# Shaping a nanobody interface with PatD

The surface that the nanobody covered on the cyanobacterial heterocyst frequency control protein PatD was largely helical, with glutamines and arginines surrounding exposed hydrophobic side chains. All structures and effects on binding described here came from computation, not experiment.

PatD sequence: MLSRYQQRYQEFAQLLEGLQLQAANSVLAGGKLRQSVQQAQQFFGQQLLTLDSSDLSPVQEAQIRAYQTEISKQLQLLGMDVRFLQAARAQATATNRQTQLKSRIETLLSYCNTIVELA

Starting nanobody: QVQLQESGGGLVQAGGSLRLSCAASGSISSFKYMDWDRQAPGKQRELVATINSLGVTQYADSVKGRFTISRDNAKNTVYLQMNSLKPEDTAVYYCNAIKSLGGGGEEEYWGQGTQVTVSS

Folding the sequences together gives this model.
């Protein structure tokens, strides 16, 4: 049986995997990518940062809190990547931003999987 | 309705510096993003710098290391410090802001722009 931490972070991973697919096809995705990033940011703040930590050991809580700080930072940067990608006019600028956006999503998924293992 | 007014543009020699200001008619503390965009003659508008409500910043590759965006919530003003200016930085610079609406929507505001001209 999955813990509440495991269940919620697996749901978050599904949102991130959806973003990953959209990032691969972002030329066609208009404003949908921006909306999906906003959904991921809202889910993190409303559903993940609010999870009850009383069942975690002090070591688990400290490790998970450190990853939550990094996830929060990466989600802010992800929003900015999308703004630059949507505004890009030169192909080289668009390619660089798409690469950075894809890499950031992979980092977020790695942190998410680590939290699932720690909980 | 929030209004944005840019100032600080002008003529400067290459290698020089300018500081642009974007004054808002209301509080900027609730804005999700505040940006500087630019549009050179015959070119499309491009995003140059962005800052979020937490003070996290990002820049276009063409200006990274030379330009710095900052905000002063007390003065409801966003700044763009432009150093080591090049002729290719010549453009109209626009302030832009994104405000989150309660239902998850967004509202976008634009200033009228300020001209920056960099001579060689």
């Amino acid at each position: 049986m999955l813990s509440r931490y495991q269940q919620r972070y697996q749901e978050f991973a599904q949102l991130l995997e959806g973003l990953q697919l959209q990032a691969a096809n972002s030329v066609l995705a208009g404003g949908k990518l921006r909306q999906s990033v906003q959904q991921a940011q809202q889910f993190f703040g409303q559903q993940l940062l609010t999870l009850d930590s009383s069942d975690l050991s002090p070591v688990q809580e400290a490790q998970i809190r450190a990853y939550q700080t990094e996830i929060s930072k990466q989600l802010q940067l992800l929003g900015m990547d999308v703004r630059f990608l949507q505004a890009a006019r030169a192909q080289a600028t668009a390619t660089n931003r798409q690469t950075q956006l894809k890499s950031r999503i992979e980092t977020l998924l790695s942190y998410c999987n680590t939290i699932v293992e720690l909980a | 309705q929030v209004q944005l007014q840019e100032s600080g543009g002008g003529l400067v020699q290459a290698g020089g510096s300018l500081r642009l200001s974007c004054a808002a008619s209301g509080s900027i503390s609730s804005f999700k993003y505040m940006d500087w965009d630019r549009q050179a003659p015959g070119k499309q508008r491009e995003l140059v710098a962005t800052i979020n409500s937490l003070g996290v910043t990002q820049y276009a590759d063409s200006v990274k290391g030379r330009f710095t965006i900052s905000r002063d919530n007390a003065k409801n003003t966003v700044y763009l410090q432009m150093n080591s200016l090049k002729p290719e930085d010549t453009a109209v610079y626009y302030c832009n802001a994104i405000k989150s609406l309660g239902g998850g929507g967004e509202e976008e505001y634009w200033g009228q722009g300020t001209q920056v001209t960099v001579s060689s």

Each round mutated the parent sequence, meaning the best design so far, and was judged against it. Numbering is sequential along each chain and follows no antibody scheme. Target residues are labelled PatD; all others belong to the nanobody.

## CDR1 and its surroundings

Round 1 introduced p.Lys32Gln in CDR1, where lysine only grazed PatD Gln38 and Gln41. The mutation was predicted to strengthen binding and was kept. Gln32 lay against PatD Gln38 and hydrogen-bonded to it, and Ser100 gained a bond to the same residue. An amide, which both donates and accepts hydrogen bonds, probably suited this glutamine-rich patch better than a charged amine.

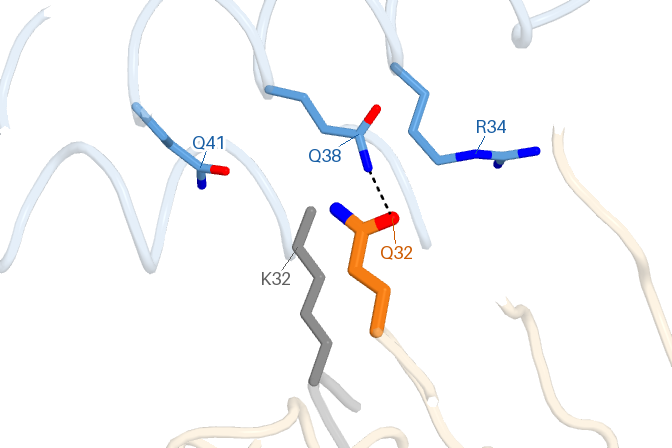
The p.Lys32Gln site, with the old side chain gray, the new one orange, and PatD Arg34, Gln38 and Gln41 blue. These views use one predicted model apiece and draw its polar contacts as dashes; a bond that most other predictions lack is treated as absent in the text.

Round 2 combined p.Tyr33Phe, p.Val56Thr and p.Gly105Arg, one in each CDR. Tyr33 bonded to the PatD Gly79 backbone and rested on PatD Met80 and Arg83, Val56 met PatD Gln76 and Met80, and Gly105 brushed PatD Gln35. Predicted binding hardly changed, so the parent sequence stayed. Phe33 lost the hydrogen bond but kept its packing and reached PatD Arg34, perhaps in compensation. Thr56 preserved valine's contacts, while Arg105 found no lasting partner.

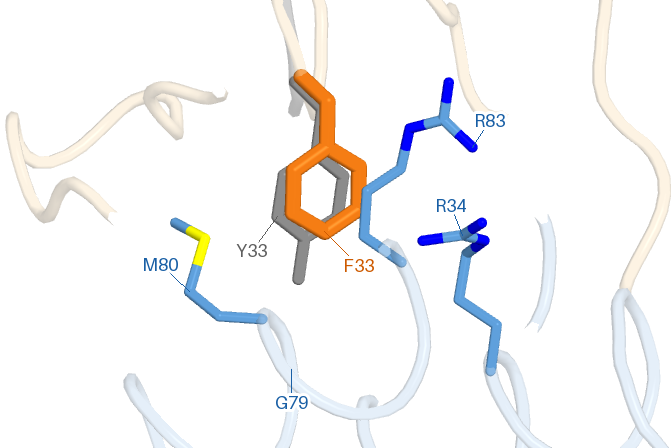
The p.Tyr33Phe site with PatD Arg34, Gly79, Met80 and Arg83.

## CDR2 on the central helix

In round 3, p.Asn52Ser replaced an asparagine that hydrogen-bonded to PatD Gln76 and touched PatD Met80. It was predicted to be advantageous and entered the parent sequence. Ser52 both bonded to and packed against PatD Gln76, while Gln32 switched its bond from PatD Gln38 to PatD Gln41. The smaller side chain may have let the loop settle more comfortably.

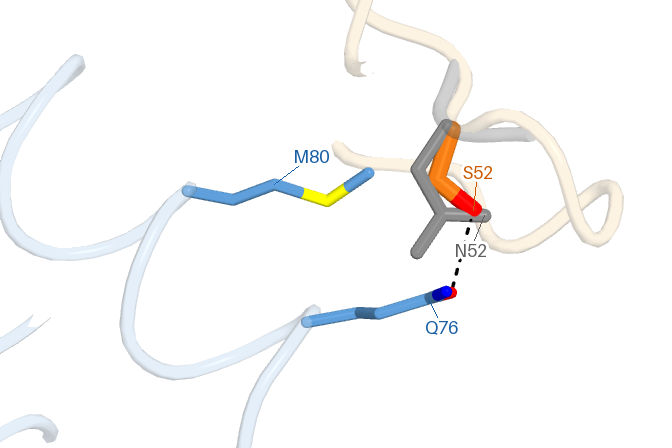
The p.Asn52Ser site with PatD Gln76 and Met80, the old binder superposed on the new pose.

Round 4 paired p.Val56Leu with p.Gln58Met. Both original residues contacted PatD Leu77 and Met80, and Gln58 also met PatD Phe84. Together the mutations were predicted to strengthen binding, and both were retained. Leu56 lay on PatD Lys73 and Leu77, and Met58 on PatD Met80, Asp81 and Phe84. Ser53 gained a hydrogen bond to PatD Gln76, and framework Asp61 a salt bridge to PatD Arg97. Better coverage of the hydrophobic patch was a plausible cause, though neither mutation was tested alone.

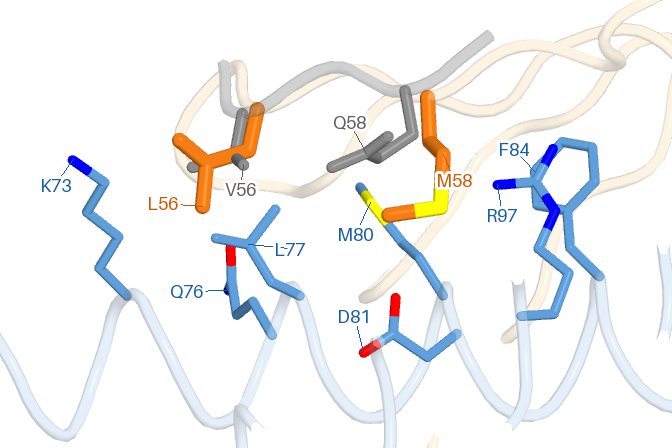
The p.Val56Leu and p.Gln58Met sites with PatD Lys73, Leu77, Met80, Asp81 and Phe84.

## The CDR3 edge and the interface core

Round 5 made p.Ser100Ala and p.Gly104Ala in CDR3, where Ser100 and the Gly104 backbone hydrogen-bonded to PatD Gln42. The pair was predicted to be tolerated, without benefit, and was not kept. Neither alanine maintained its bond, suggesting that these peripheral interactions contributed little.

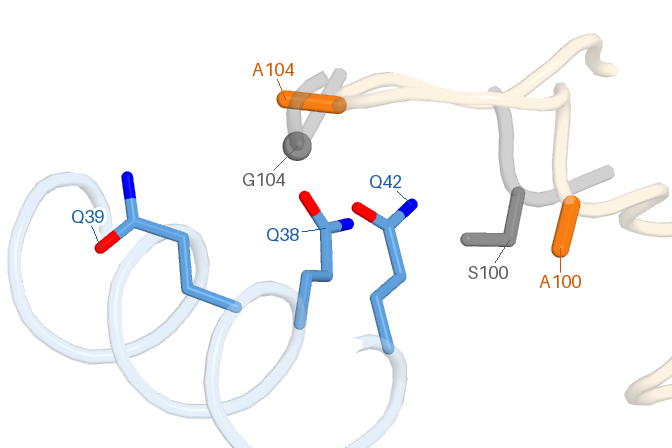
The p.Ser100Ala and p.Gly104Ala sites with PatD Gln38, Gln39 and Gln42.

Round 6 isolated p.Ser100Ala, removing the hydroxyl directed at PatD Gln42. Computed binding remained about the same, and the parent sequence stood. Ala100 made no stable contact; water may have served the glutamine as well as serine had.

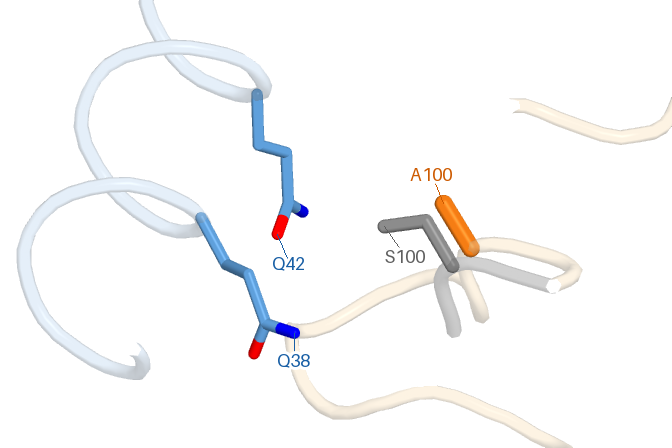
The p.Ser100Ala site with PatD Gln38 and Gln42.

Round 7 brought together p.Asp35Glu, p.Ser52Leu and p.Gly104Val. Asp35 in CDR1 formed a salt bridge with PatD Arg83, Ser52 bonded to PatD Gln76, and the Gly104 backbone to PatD Gln42. The combination was predicted to be severely damaging and was discarded. No reliable binding arrangement emerged. Every side chain had grown, making crowding plausible, but no single mutation could be blamed.

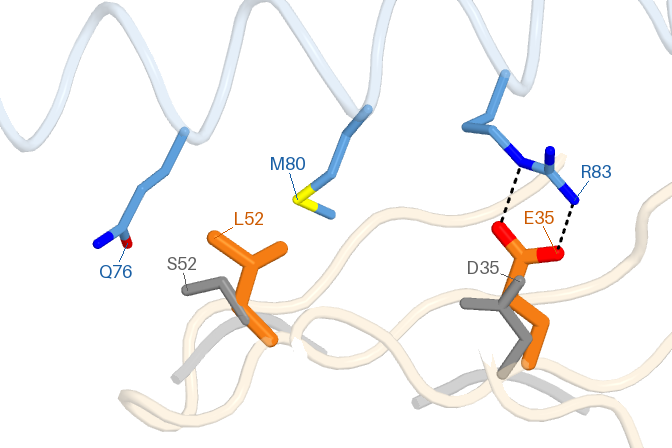
The p.Asp35Glu and p.Ser52Leu sites with PatD Gln76, Met80 and Arg83.

In round 8, p.Tyr33Leu replaced a tyrosine that now spanned PatD Gln76, Gly79, Met80 and Arg83, hydrogen-bonding to PatD Gln41 and the PatD Gln76 backbone. Predicted to weaken binding, it was dropped. Leu33 touched only PatD Met80 and Arg83, probably because it lacked both the broad ring and the hydroxyl.

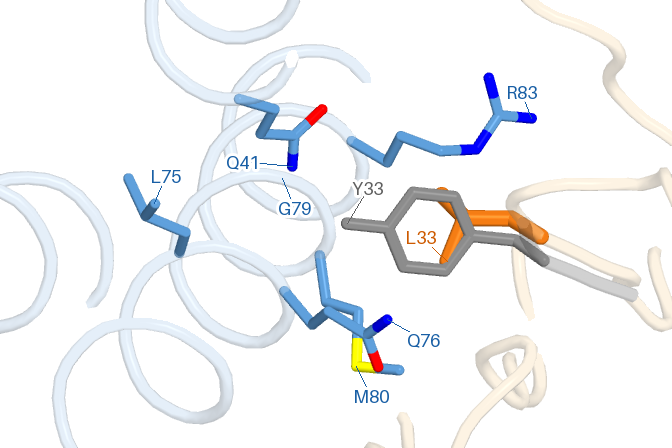
The p.Tyr33Leu site with PatD Gln41, Gln76, Gly79, Met80 and Arg83.

Round 9 altered CDR3 through p.Ser100Ala, p.Gly102Pro and p.Gly105Arg. Ser100 bonded to PatD Gln42, while Gly102 and Gly105 skimmed PatD Gln42 and Gln38, respectively. The set was predicted to be advantageous and was carried forward. The new residues scarcely touched the target, but Gln32 regained its bond to PatD Gln38, Ile98 met PatD Arg83, and the Gly103 backbone bonded to PatD Gln35. Replacing flexible glycines may have steadied the loop, although the individual contributions were unresolved.

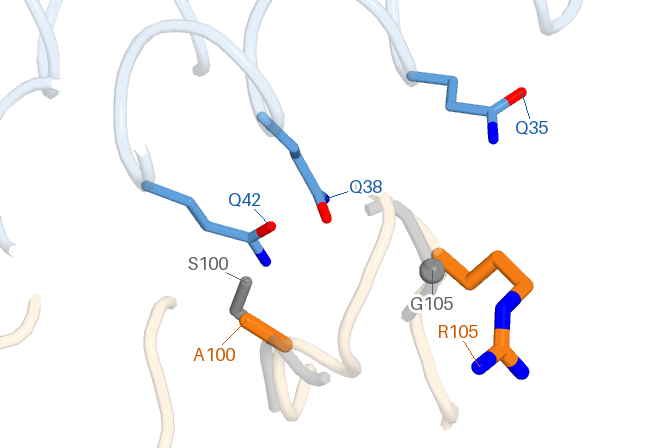
The p.Ser100Ala and p.Gly105Arg sites with PatD Gln35, Gln38 and Gln42.

## Around PatD Gln76 and Met80

Round 10 restored starting residues with p.Gln32Lys, p.Ser52Asn and p.Met58Gln. Gln32 had bonded to PatD Gln38 and Gln41 and Ser52 to PatD Gln76, while Met58 covered PatD Met80, Asp81 and Phe84. The reversions were predicted to weaken binding greatly and were rejected. Lys32 made only glancing contact, and Tyr33 lost its hydrogen bonds. Asn52 still bonded to PatD Gln76, and Gln58 added bonds to PatD Leu77, Asp81 and Arg97, but these apparently could not offset the disturbance.

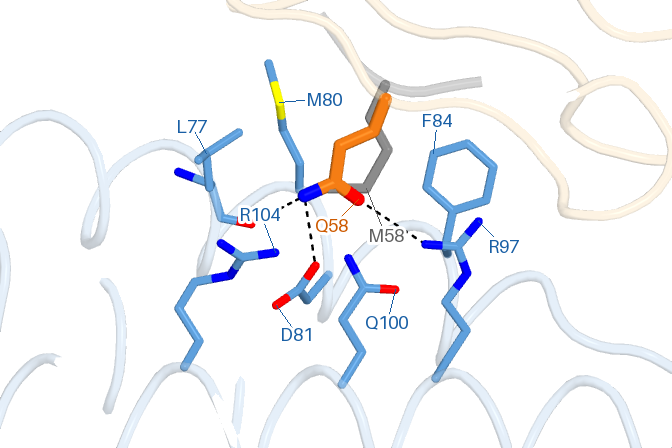
The p.Met58Gln site with PatD Leu77, Met80, Asp81, Phe84 and Arg97.

Round 11 applied p.Ser52Tyr and p.Leu54Met to CDR2 residues that both rested against PatD Gln76. Predicted binding fell sharply, and neither was kept. The complex could not be modelled with confidence, possibly because tyrosine was too large for the serine's place.

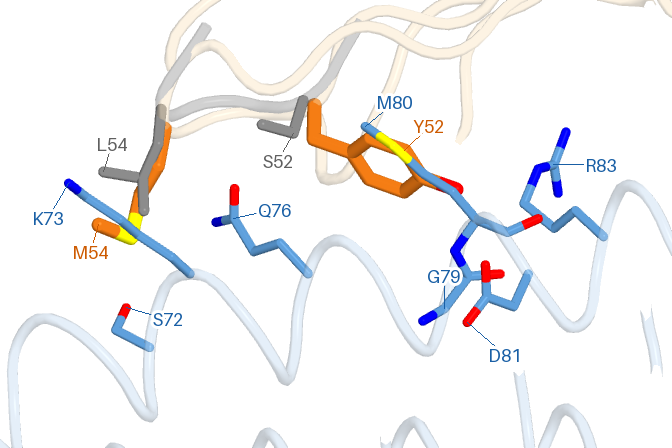
The p.Ser52Tyr and p.Leu54Met variant superposed on the earlier pose, with PatD Lys73, Gln76 and Met80.

In round 12, p.Ser52Trp alone replaced the serine bonded to PatD Gln76. It was predicted to be highly damaging and was set aside. Without a dependable model, new contacts could not be assigned, but the bulky indole probably obstructed the approach to the helix.

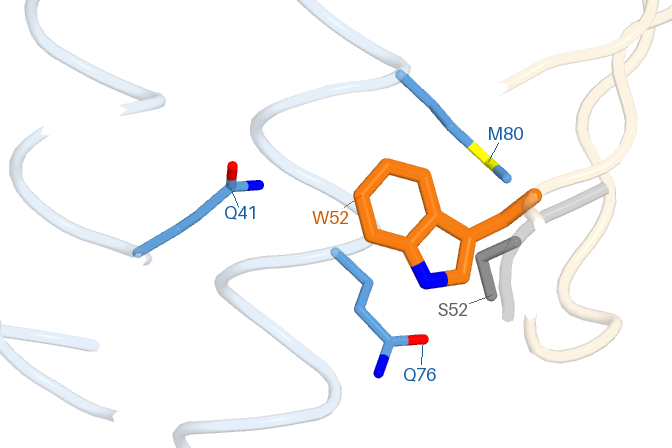
The p.Ser52Trp site with PatD Gln41, Gln76 and Met80.

Round 13 tested p.Leu54Gln, where leucine leaned on PatD Gln76. The change was predicted to be neutral, leaving the parent sequence in place. Gln54 kept that packing and added a hydrogen bond to PatD Gln76, but Ser53 lost its own, suggesting an even exchange.

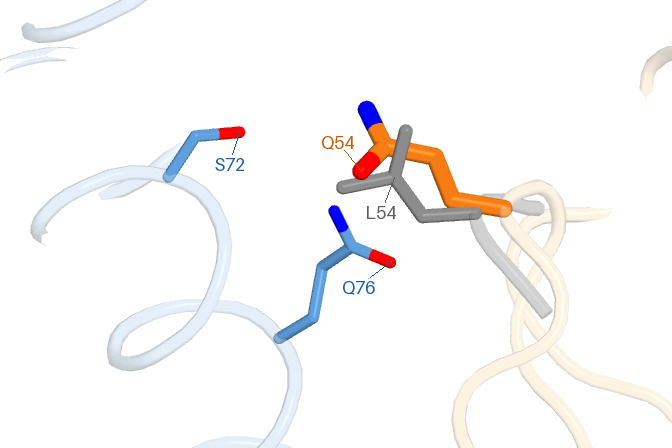
The p.Leu54Gln site with PatD Ser72 and Gln76.

## The central helix and its flanks

Round 14 comprised p.Asp35Trp, p.Thr57Val and p.Gly103Thr. Asp35 paired with PatD Arg83, Thr57 in CDR2 grazed PatD Met80, and the Gly103 backbone bonded to PatD Gln35, Gln39 and Gln42. Binding was predicted to weaken markedly, and the set was dropped. Trp35 met PatD Met80 with no salt bridge, Val57 brushed PatD Phe84, and Thr103 had no persistent contact. Losing the charge pair, the backbone bonds or both could have been responsible.

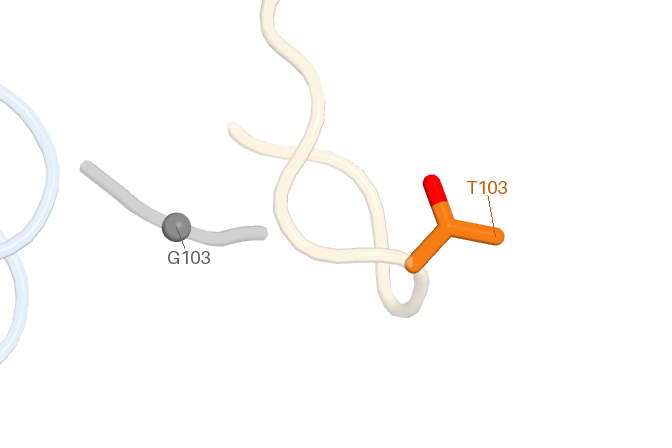
The p.Gly103Thr site, with the old binder superposed on the new pose.

Round 15 joined p.Leu56Asp to p.Leu101Arg. Leu56 lay against PatD Lys73 and Leu77, and the Leu101 backbone in CDR3 bonded to PatD Gln42. This pair was predicted to be strongly damaging and was not retained. Both positions kept their contacts, yet Ser52 and Ser53 lost their bonds to PatD Gln76. A carboxylate beside hydrophobic PatD Leu77 may have unsettled CDR2, though an effect of Arg101 could not be excluded.

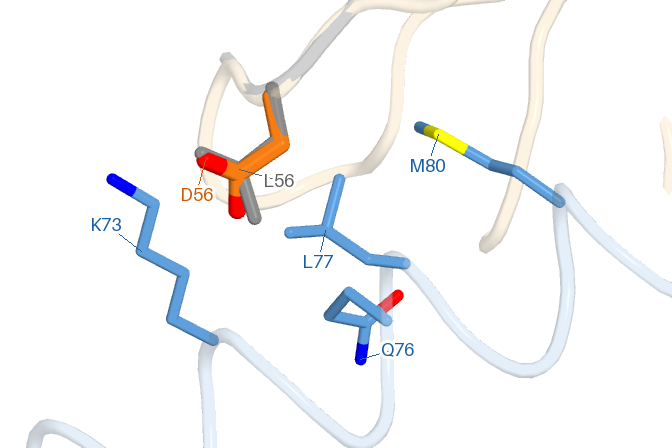
The p.Leu56Asp site with PatD Lys73, Gln76, Leu77 and Met80.

In round 16, p.Tyr59Phe in CDR2 and p.Gly104Ala changed residues whose backbones bonded to PatD Arg97 and Gln42, respectively. Predicted binding was essentially unaltered, so the parent sequence remained. Both bonds survived, presumably because neither required a particular side chain. Ala104 added packing against PatD Gln38 and Gln39, while Gly103 lost its bonds to PatD Gln35 and Gln39.

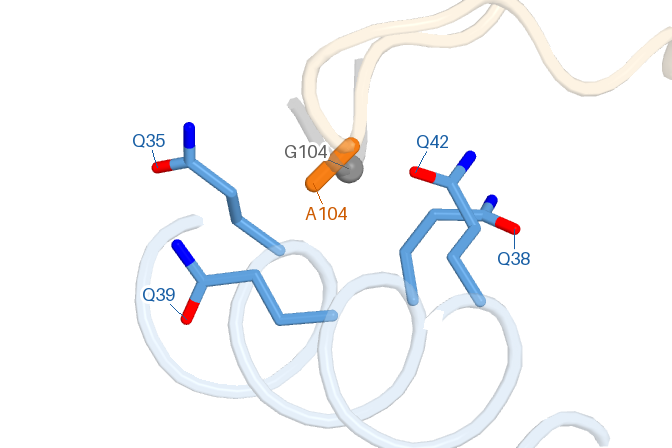
The p.Gly104Ala site with PatD Gln35, Gln38, Gln39 and Gln42.

Round 17 introduced p.Asp35Lys at the partner of PatD Arg83, with p.Ser52Leu and p.Leu54Lys at residues touching PatD Gln76. A large predicted weakening of binding ruled the set out. No trustworthy placement was found; repulsion between Lys35 and PatD Arg83, or crowding by Leu52, were possible causes.

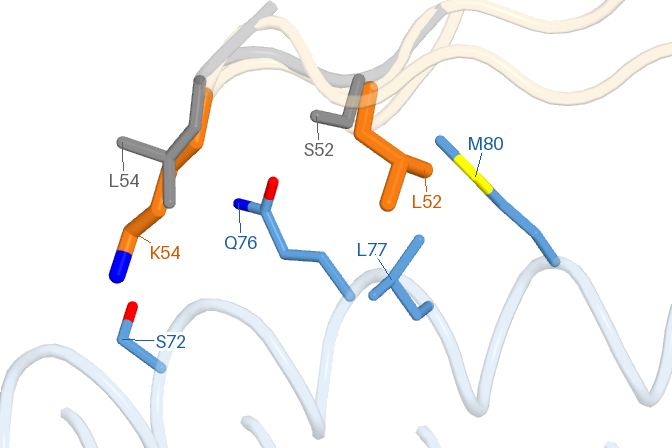
The p.Ser52Leu and p.Leu54Lys sites superposed on the earlier pose, with PatD Ser72, Gln76, Leu77 and Met80.

Round 18 examined p.Ser52Tyr by itself, again at the hydrogen bond to PatD Gln76. It was predicted to be severely damaging and was discarded. The binding arrangement was again uncertain. Tyrosine thus sufficed to reproduce the outcome of round 11, most likely through its size.

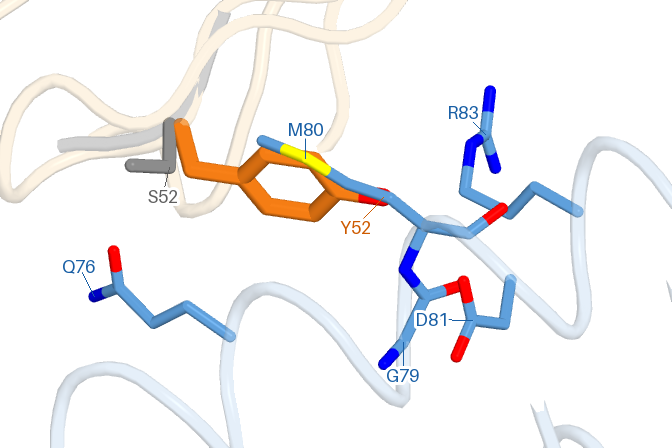
The p.Ser52Tyr variant superposed on the earlier pose, with PatD Gln76, Gly79 and Met80.

## The interface as a whole

The best design arose in round 9 and was predicted to bind far more strongly than the starting nanobody. It carried p.Lys32Gln, p.Asn52Ser, p.Val56Leu, p.Gln58Met, p.Ser100Ala, p.Gly102Pro and p.Gly105Arg.

Final nanobody: QVQLQESGGGLVQAGGSLRLSCAASGSISSFQYMDWDRQAPGKQRELVATISSLGLTMYADSVKGRFTISRDNAKNTVYLQMNSLKPEDTAVYYCNAIKALPGGREEEYWGQGTQVTVSS

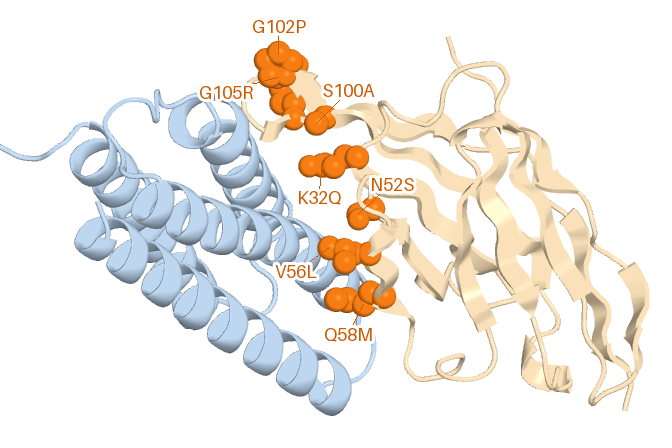
The final complex, with PatD pale blue, the nanobody pale orange, and side chains differing from the start as orange spheres.

The predictions favored a binder with glutamine at position 32 for PatD Gln38 and Gln41, an aromatic ring at 33 over PatD Met80 and Arg83, and a small serine at 52 against PatD Gln76. On the less direct evidence of combined mutations, they also favored aspartate at 35 opposite PatD Arg83, hydrophobic residues at 56 and 58 along PatD Leu77, Met80 and Phe84, and a CDR3 presenting the Gly103 backbone to the target's glutamines. Positions 54, 100 and 104 accepted modest changes. Bulk at position 52 was most clearly disfavored, and losing the ring at 33 was also costly. Replacing Asp35 or placing a negative charge at 56 appeared only in combinations predicted to bind much more weakly.